Q: The target is a DUF3785 domain-containing protein from Clostridia.

Target sequence: MKEIFKIKDLIFYKEEFLDDINEFEDIFPIIKEFSDNLSYEKINVASLNECCEKTKENYFIEIQGYINKDDDFITKQELEQMSVAFDRRELDLFVIRIYKCTECNKWIIDILE

Starting binder: MTLREALEEFAEGGSDSGRDFLWKLRELIAFNYPPARREGREAIKELLKELKDIQFDIDFDGGFEELAERVVERVKRFLEENQ

The predicted pose of the binder on its target:
Amino acid sequence: MKEIFKIKDLIFYKEEFLDDINEFEDIFPIIKEFSDNLSYEKINVASLNECCEKTKENYFIEIQGYINKDDDFITKQELEQMSVAFDRRELDLFVIRIYKCTECNKWIIDILE
Amino acid sequence: MTLREALEEFAEGGSDSGRDFLWKLRELIAFNYPPARREGREAIKELLKELKDIQFDIDFDGGFEELAERVVERVKRFLEENQ
């Protein structure tokens, strides 16, 4: 299987991704850029995971941030550490959520914008 | 803080422009929507897109307080329906 990125001990393979890979090609570089500093937590979602219907448990990773006028991704943490004031009109919301089933290892990405 | 608490606090705060108001509301929702509600994610994405479209379509300087109250009430109803 082809690795797209790795977060801690979790490897995210192309063949285990449940959404259309072509729709997310611009997102993978963003995740890769931060992957060494990301961690995951185990959470239970409200219903059984559709991929296997065996568990509600997922590995969960979230990156809260924004897309600026130059189409660059800036995390919420990076923005808070900047000493320069920003204009909200120049930033669009961009929250990346990654869920990976702990049983079957299938994974998805949700974007909240 | 919970998303409901954040929305209630936001509704009590003022905003002088509908664009700024909607942007802040979208930020509040996106940063505080519980990850455990994964199965409702399409509905929340559609709500966020609707608010974004309204933000770009509306340039209100007056009367937006009433619009803001209606929008917040709509979001609260959404959250109750998608618990």
């Amino acid at each position: 299987m082809k690795e797209i990125f790795k977060i801690k001990d979790l490897i995210f393979y192309k063949e285990e991704f449940l959404d259309d890979i072509n729709e997310f090609e611009d997102i993978f570089p963003i995740i890769k850029e931060f992957s060494d500093n990301l961690s995951y937590e185990k959470i239970n979602v409200a219903s059984l995971n559709e991929c296997c219907e065996k568990t509600k448990e997922n590995y969960f990773i979230e990156i809260q941030g924004y897309i600026n006028k130059d189409d660059d991704f800036i995390t919420k943490q990076e923005l808070e550490q900047m000493s320069v004031a920003f204009d909200r009109r120049e930033l669009d919301l961009f929250v990346i959520r990654i869920y990976k089933c702990t049983e079957c290892n299938k994974w998805i990405i949700d974007i909240l914008e | 803080m919970t998303l409901r608490e954040a929305l209630e606090e936001f509704a009590e705060g003022g905003s002088d422009s509908g664009r700024d108001f909607l942007w802040k509301l979208r930020e509040l929702i996106a940063f505080n929507y519980p990850p455990a509600r994964r199965e409702g994610r399409e509905a929340i994405k559609e709500l966020l897109k609707e608010l974004k479209d309204i933000q770009f379509d509306i340039d209100f300087d007056g009367g937006f307080e009433e619009l803001a109250e209606r929008v917040v009430e709509r979001v609260k109803r959404f959250l109750e329906e998608n618990q």

A: All structures and changes in binding here are computed predictions, not measurements.

Q: What is the expected binding outcome of Pro35→Tyr in the binder?

A: Probably greatly diminished binding. Pro35 sits in a binder loop, resting against the target's Ile43 and Phe60 while its backbone hydrogen-bonds to Tyr99. With tyrosine, the binder cannot be placed reliably. This hydrophobic patch may need proline's compact ring and restricted backbone. The starting design remains the reference.

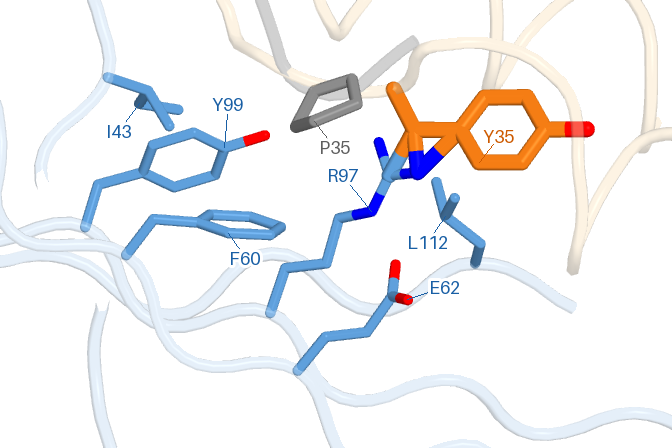
Pro35→Tyr, with the old side chain in gray, the new one in orange, and target residues including Ile43, Phe60 and Tyr99 in blue. The close-ups each come from a single predicted structure, whose polar contacts are dashed; only those that persist from model to model count as bonds in the text.

Q: What happens to binding in the variant with Phe31→Asn and Arg41→His?

A: Predicted binding likely goes down, so neither edit is kept. Phe31, in the binder's second helix, lies against the target's Gln64, Tyr66, Lys76, Leu93 and Val95. Arg41, in its third helix, touches target Asp110. The variant has no dependable pose. Losing a broad aromatic contact is a plausible cause, but the edits' effects cannot be separated.

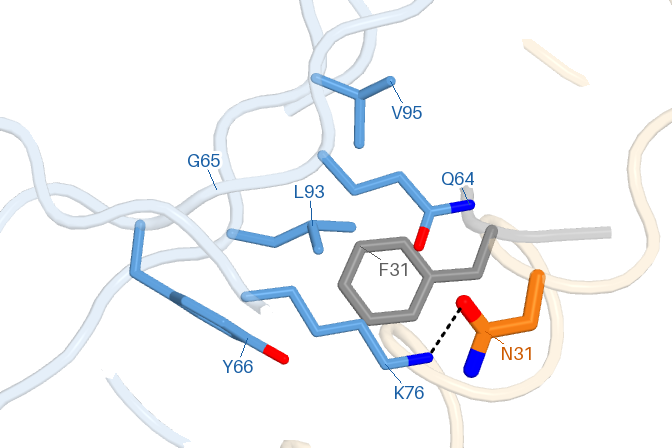
Phe31→Asn beside target Gln64, Tyr66, Lys76, Leu93 and Val95.

Q: How would you describe the impact of Arg37→Asn on binding?

A: Strongly positive, the prediction suggests. The loop's arginine has no lasting target contact, whereas asparagine touches target Val45 and hydrogen-bonds to Ser47. A short polar side chain seems to fit here.

Neighboring backbone hydrogen bonds also shift. Binder Pro34 gains one to target Arg97, and binder Ala36 gives up target Ala46 to take over from Pro35 at target Tyr99. This variant becomes the reference.

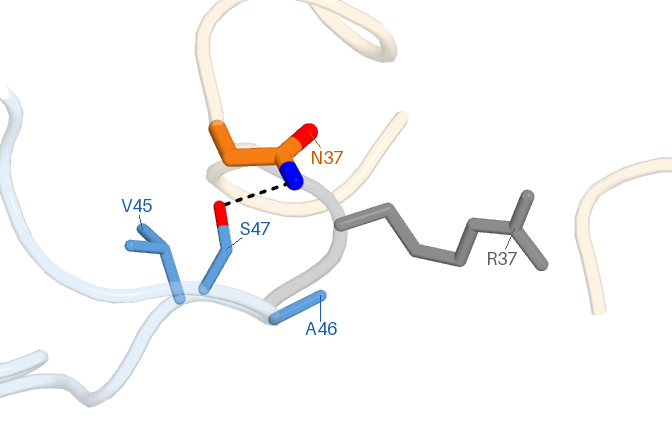
Arg37→Asn near target Val45, Ala46 and Ser47, with the old binder laid onto the new pose.

Q: What is the expected outcome of Arg38→Asn?

A: Probably unchanged binding. Arg38, in the binder's third helix, forms a salt bridge with target Glu50. Asparagine still touches Glu50 without the charge pairing, and binder Arg19 picks up a contact with target Arg89. The bridge appears dispensable, and the reference stays as it is.

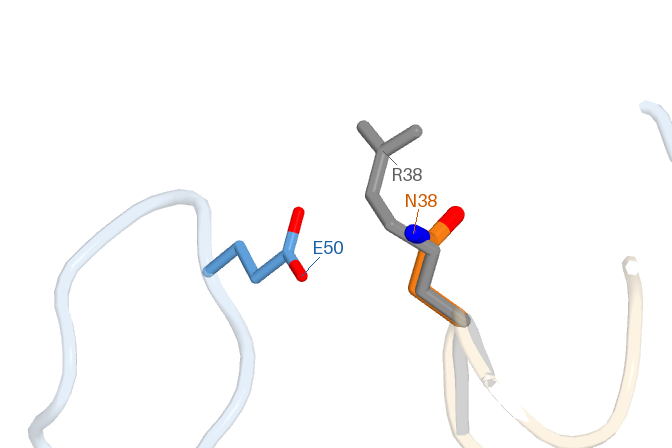
Arg38→Asn beside target Glu50.

Q: What happens to binding in the Asn37→Val variant?

A: It is predicted to drop sharply. Valine loses the loop's contacts with target Val45 and Ser47, and its side chain cannot hydrogen-bond. The backbone bond to target Tyr99 also slips from binder Ala36 back to Pro35. Binder Glu39 now bonds to target Ser47, but apparently cannot replace a polar anchor within the loop. Asn37 stays.

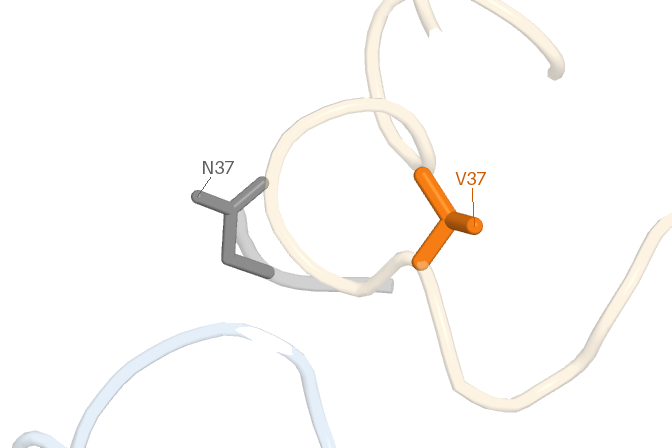
Asn37→Val, with the old binder laid onto the new pose and no target residue close enough to draw.

Q: How would you describe the impact of Arg26→Gln?

A: Most likely negligible, as modelled. Arg26, in the second helix, touches target Leu93 and hydrogen-bonds to the backbone of Glu113. Glutamine only grazes Leu93, and binder Leu48 loses contact with target Leu112. Binder Lys52 takes up the bond to Glu113, which may compensate. The reference keeps Arg26.

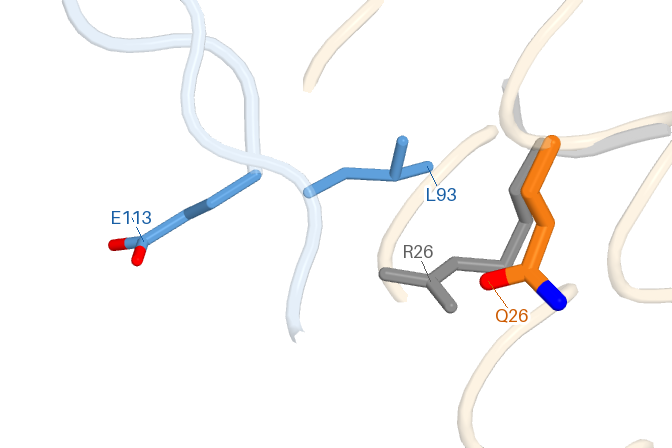
Arg26→Gln near target Leu93 and Glu113.

Q: What binding outcome is expected for Pro35→Val?

A: Probably much weaker binding. Proline nestles against the target's Ile43, Phe60 and Tyr99, while the valine variant finds no convincing pose. Valine is also small and nonpolar, so this result and the tyrosine one suggest that the ring's shape or its hold on the backbone matters. Pro35 stays.

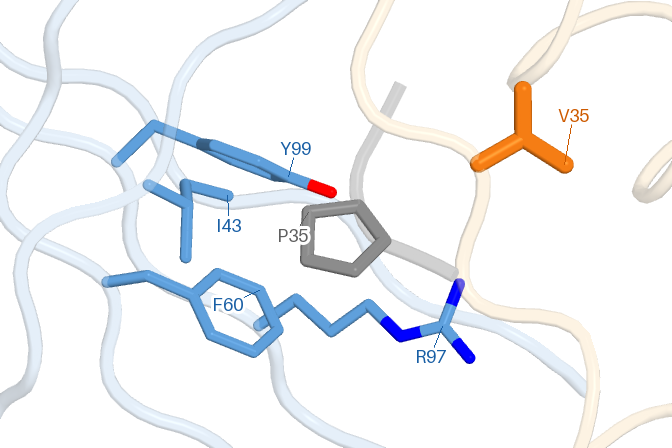
Pro35→Val beside target Ile43, Phe60, Arg97 and Tyr99.

Q: What happens to binding with Asn37→Asp?

A: Predicted binding likely stays put. Aspartate keeps the contact with target Val45 and the hydrogen bond to Ser47, and also bonds to that serine's backbone. It closely matches asparagine in size, so a short hydrogen-bonding group seems to matter more than charge. The reference retains Asn37.

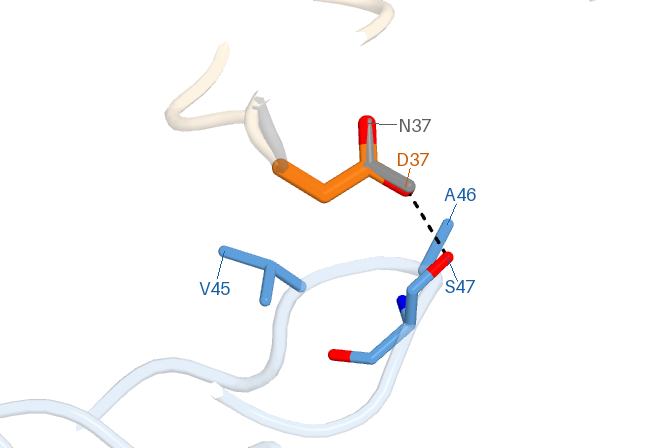
Asn37→Asp near target Val45, Ala46 and Ser47.

Q: How would you describe the impact of Tyr33→Arg together with Pro35→Val?

A: Negative, going by the prediction. In the binder loop, position 33 trades its backbone hydrogen bond to target Arg97 for a salt bridge with target Glu41. Val35 leaves proline's hydrophobic patch and bonds backbone to backbone with target Ala46, while binder Ala36 loses its bond to target Tyr99. Given its effect alone, valine is the likelier cause. Neither edit is kept.

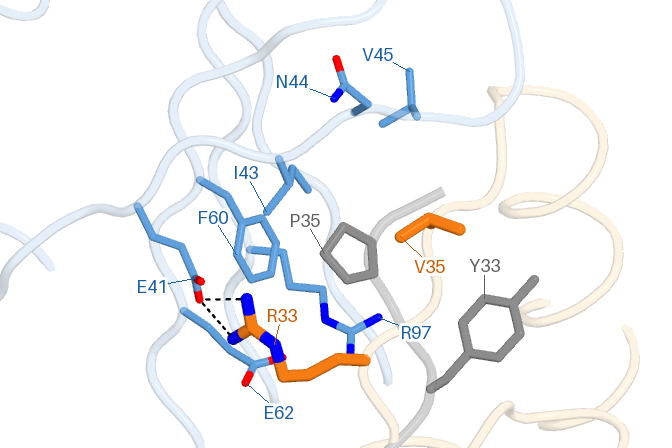
Tyr33→Arg and Pro35→Val, with target residues including Glu41, Ile43, Phe60 and Arg97.

Q: What is the expected outcome of Trp23→Phe with Asp57→Asn?

A: Probably improved binding, and both edits enter the reference. In the second helix, phenylalanine keeps tryptophan's contacts with target Tyr66 and Arg88, loses the hydrogen bond to Leu91's backbone, and touches Asp92 instead of Leu93. Binder Arg26 now pairs with target Asp92, and binder Ala30 meets target Leu93 and Leu112.

The smaller ring may let the helix settle more snugly. Position 57, in the third helix, has no steady target contact either way, but neither edit can be credited alone.

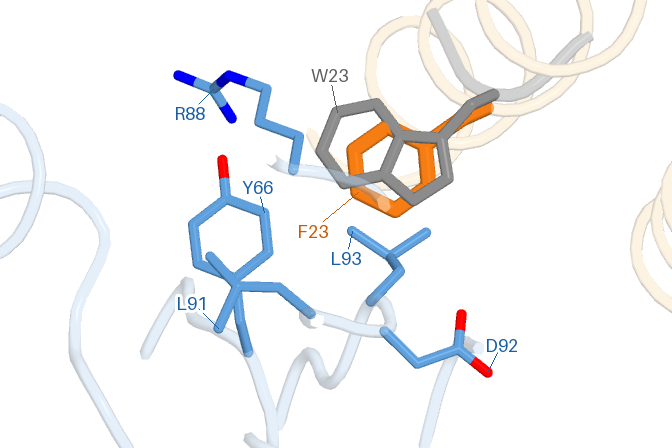
Trp23→Phe among target Tyr66, Arg88, Leu91, Asp92 and Leu93.

Q: What happens to binding in the Ala36→Met variant?

A: It is expected to hold steady. Either residue hydrogen-bonds to target Tyr99 through the loop's backbone, which may be why a longer side chain adds little. Binder Lys45 gains a contact with target Asp110, without evident benefit. Ala36 stays.

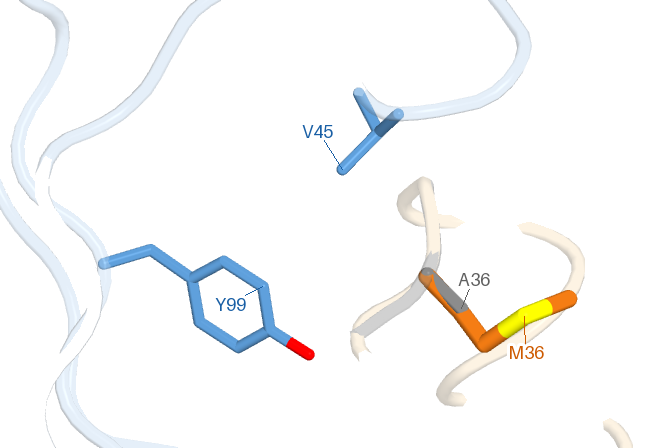
Ala36→Met near target Val45 and Tyr99.

Q: How would you describe the impact of Tyr33→Phe?

A: Most likely negative for predicted binding, so Tyr33 stays. Its backbone bond to target Arg97 survives, but the loop rearranges. Binder Pro34 loses its bond to that arginine, binder Asn37 leaves target Val45, and the bond to target Tyr99 moves from Ala36 to Pro35. The contacts don't explain why removing a hydroxyl would cause this.

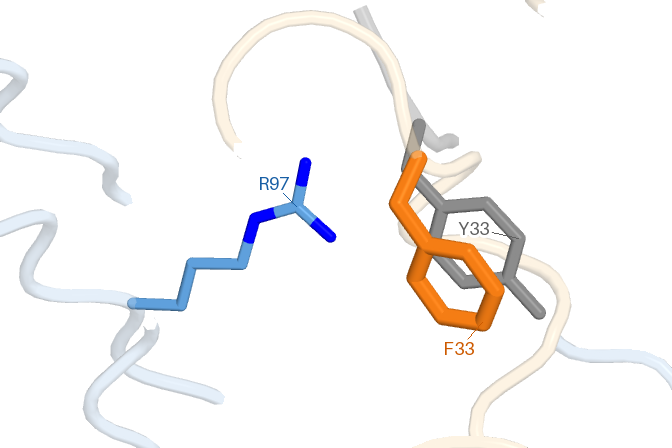
Tyr33→Phe beside target Arg97.

Q: What is the expected binding outcome of Asn37→Leu?

A: Probably diminished binding. Leucine holds neither of asparagine's target partners, Val45 and Ser47, and the loop's backbone bonds revert toward the starting arrangement. Leucine branches like asparagine but is nonpolar, which supports the idea that this position needs a short hydrogen-bonding side chain. The reference is unchanged.

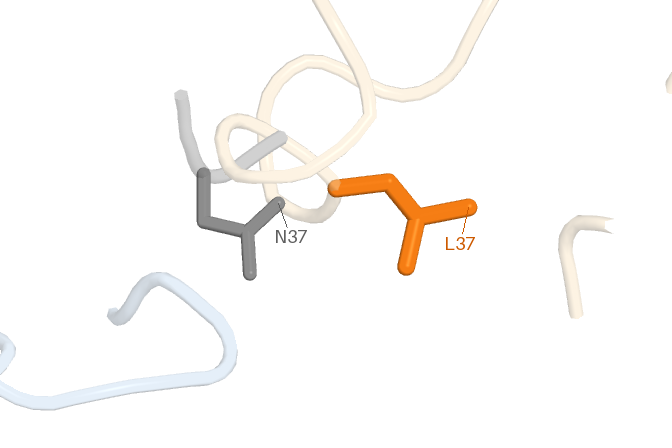
Asn37→Leu, with the old binder overlaid on the new pose and no target residue near enough to show.

Q: What happens to binding with Pro34→Arg?

A: It likely stays put, as modelled. Arginine makes the same backbone hydrogen bond to target Arg97. Unlike its loop neighbor Pro35, this proline seems to contribute mainly backbone atoms that another residue can supply. The edit is not carried forward.

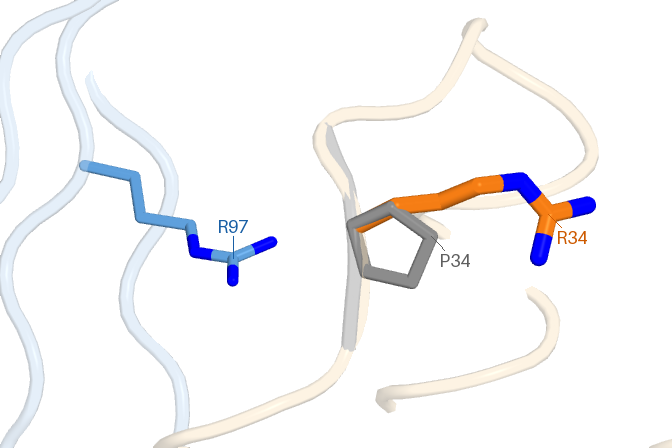
Pro34→Arg beside target Arg97.

Q: How would you describe the impact of Tyr33→Arg on its own?

A: The predicted impact is negligible, and the reference keeps tyrosine. The backbone bond to target Arg97 persists, which further implicates Pro35→Val in the earlier paired variant. Since arginine is tolerated and phenylalanine is not, binder position 33 may prefer a polar tip, though no target contact shows why.

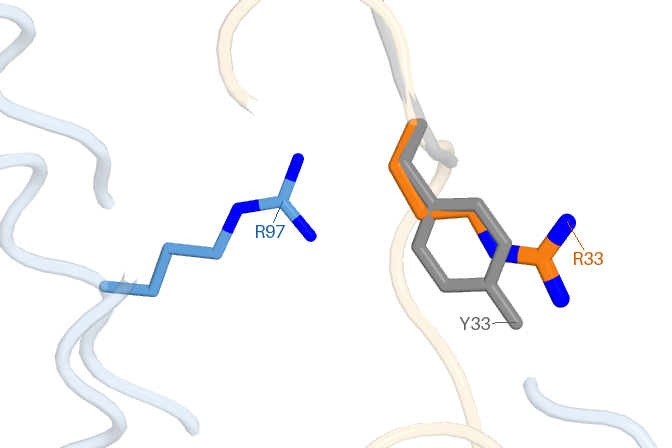
Tyr33→Arg beside target Arg97.

Q: What outcome is expected for Glu27→Asp?

A: Probably unchanged binding. The shorter acid, in the second helix, still hydrogen-bonds to target Tyr66 and pairs with Arg88, though it no longer reaches Leu93. Nearby contacts shuffle, and binder Arg26 loses its bridge to target Asp92. Keeping the carboxylate appears to be enough. Glu27 stays.

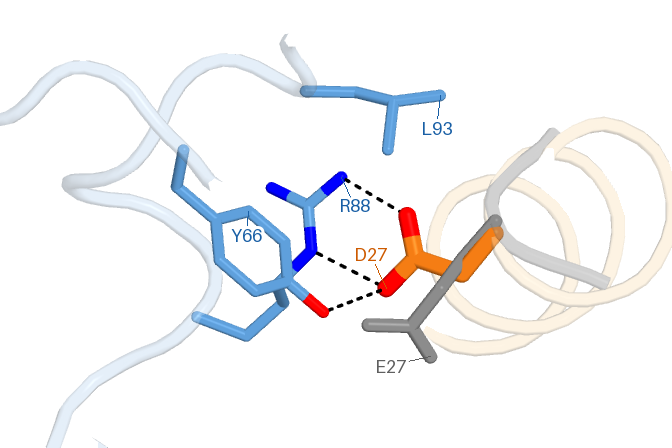
Glu27→Asp near target Tyr66, Arg88 and Leu93.

Q: What happens to binding in the Ile44→Leu variant?

A: Predicted binding likely goes up. Isoleucine, in the third helix, only brushes target Leu112, whereas leucine sits against it. The side chains are the same size, but leucine branches farther from the backbone, which presumably puts its nonpolar bulk within better reach. Leu44 joins the reference.

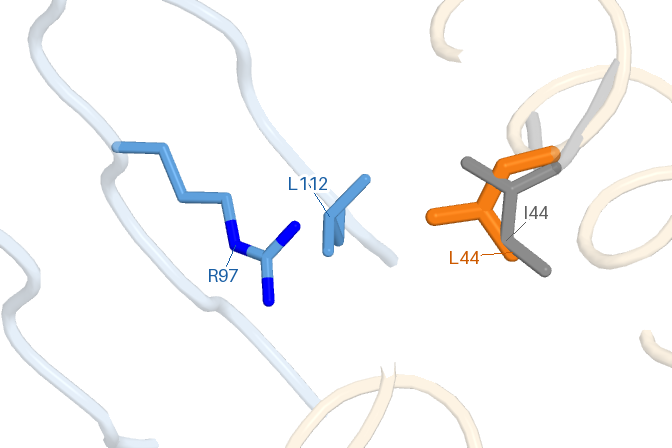
Ile44→Leu near target Arg97 and Leu112.

Q: How would you describe the impact of Lys52→Asn?

A: Negative, the prediction suggests. Lys52, in the third helix, forms salt bridges with target Asp92 and Glu113. The shorter, neutral asparagine makes no steady contact, and binder Arg26 also loses its bridge to Asp92. This acidic patch seems to favor a long, positive side chain, and Lys52 stays.

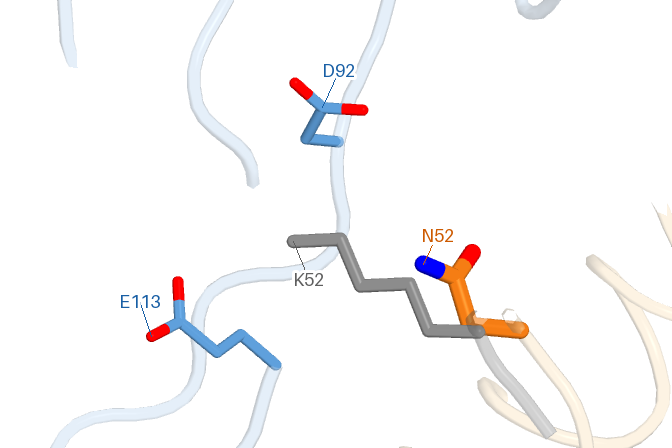
Lys52→Asn near target Asp92 and Glu113.

Q: What is the expected binding outcome of Ala6→Lys?

A: Probably improved binding, and the variant becomes the reference. Position 6 lies in the binder's first helix, where neither alanine nor lysine consistently touches the target, so the contacts don't explain the gain.

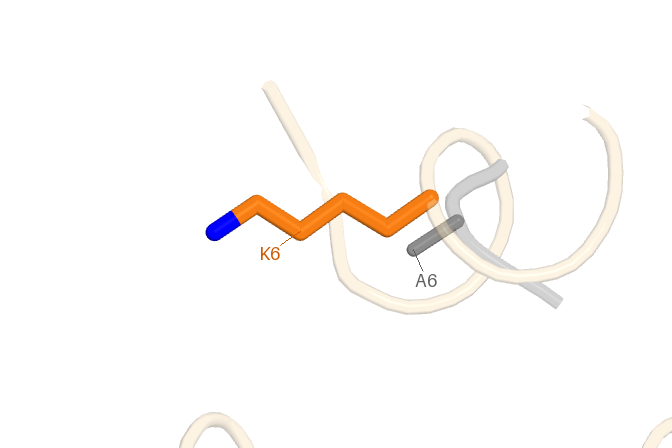
Ala6→Lys, with no target residue close enough to draw.

Q: Which design comes out best overall?

A: The one carrying Ala6→Lys, Trp23→Phe, Arg37→Asn, Ile44→Leu and Asp57→Asn. It is predicted to bind far better than the starting design, and its interface is modelled with confidence.

Final binder: MTLREKLEEFAEGGSDSGRDFLFKLRELIAFNYPPANREGREALKELLKELKDIQFNIDFDGGFEELAERVVERVKRFLEENQ

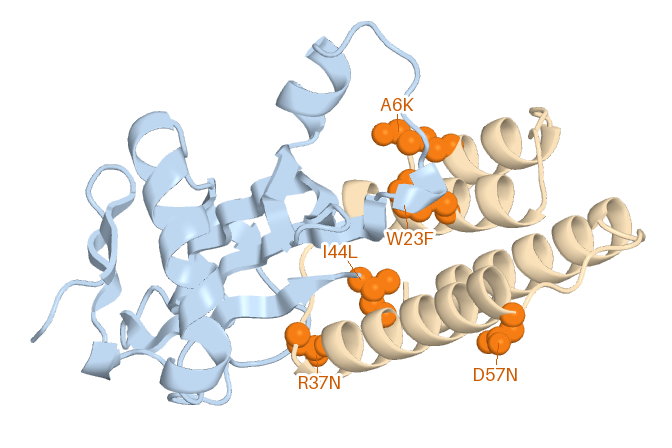
The whole final complex, with the target in pale blue, the binder in pale orange, and side chains that differ from the start as orange spheres.

Q: What does this target want from a binder?

A: The predictions favor a closely fitted loop, with proline at binder position 35 against the target's Ile43, Phe60 and Tyr99, and asparagine or aspartate at 37 bonding to target Ser47. Binder positions 33, 34 and 36 meet target Arg97 and Tyr99 through their backbones and allow some side-chain freedom.

In the second helix, the favored design places Phe23 and Phe31 against target Tyr66, with an acid at 27 pairing with target Arg88, although neither phenylalanine's contribution is isolated. In the third, the predictions favor leucine at 44 against target Leu112 and lysine at 52 by target Asp92. Away from the interface, they favor binder Lys6 for unclear reasons.

They argue against tyrosine or valine at binder position 35, valine, leucine or arginine at 37, phenylalanine at 33, asparagine at 52, and Phe31→Asn combined with Arg41→His.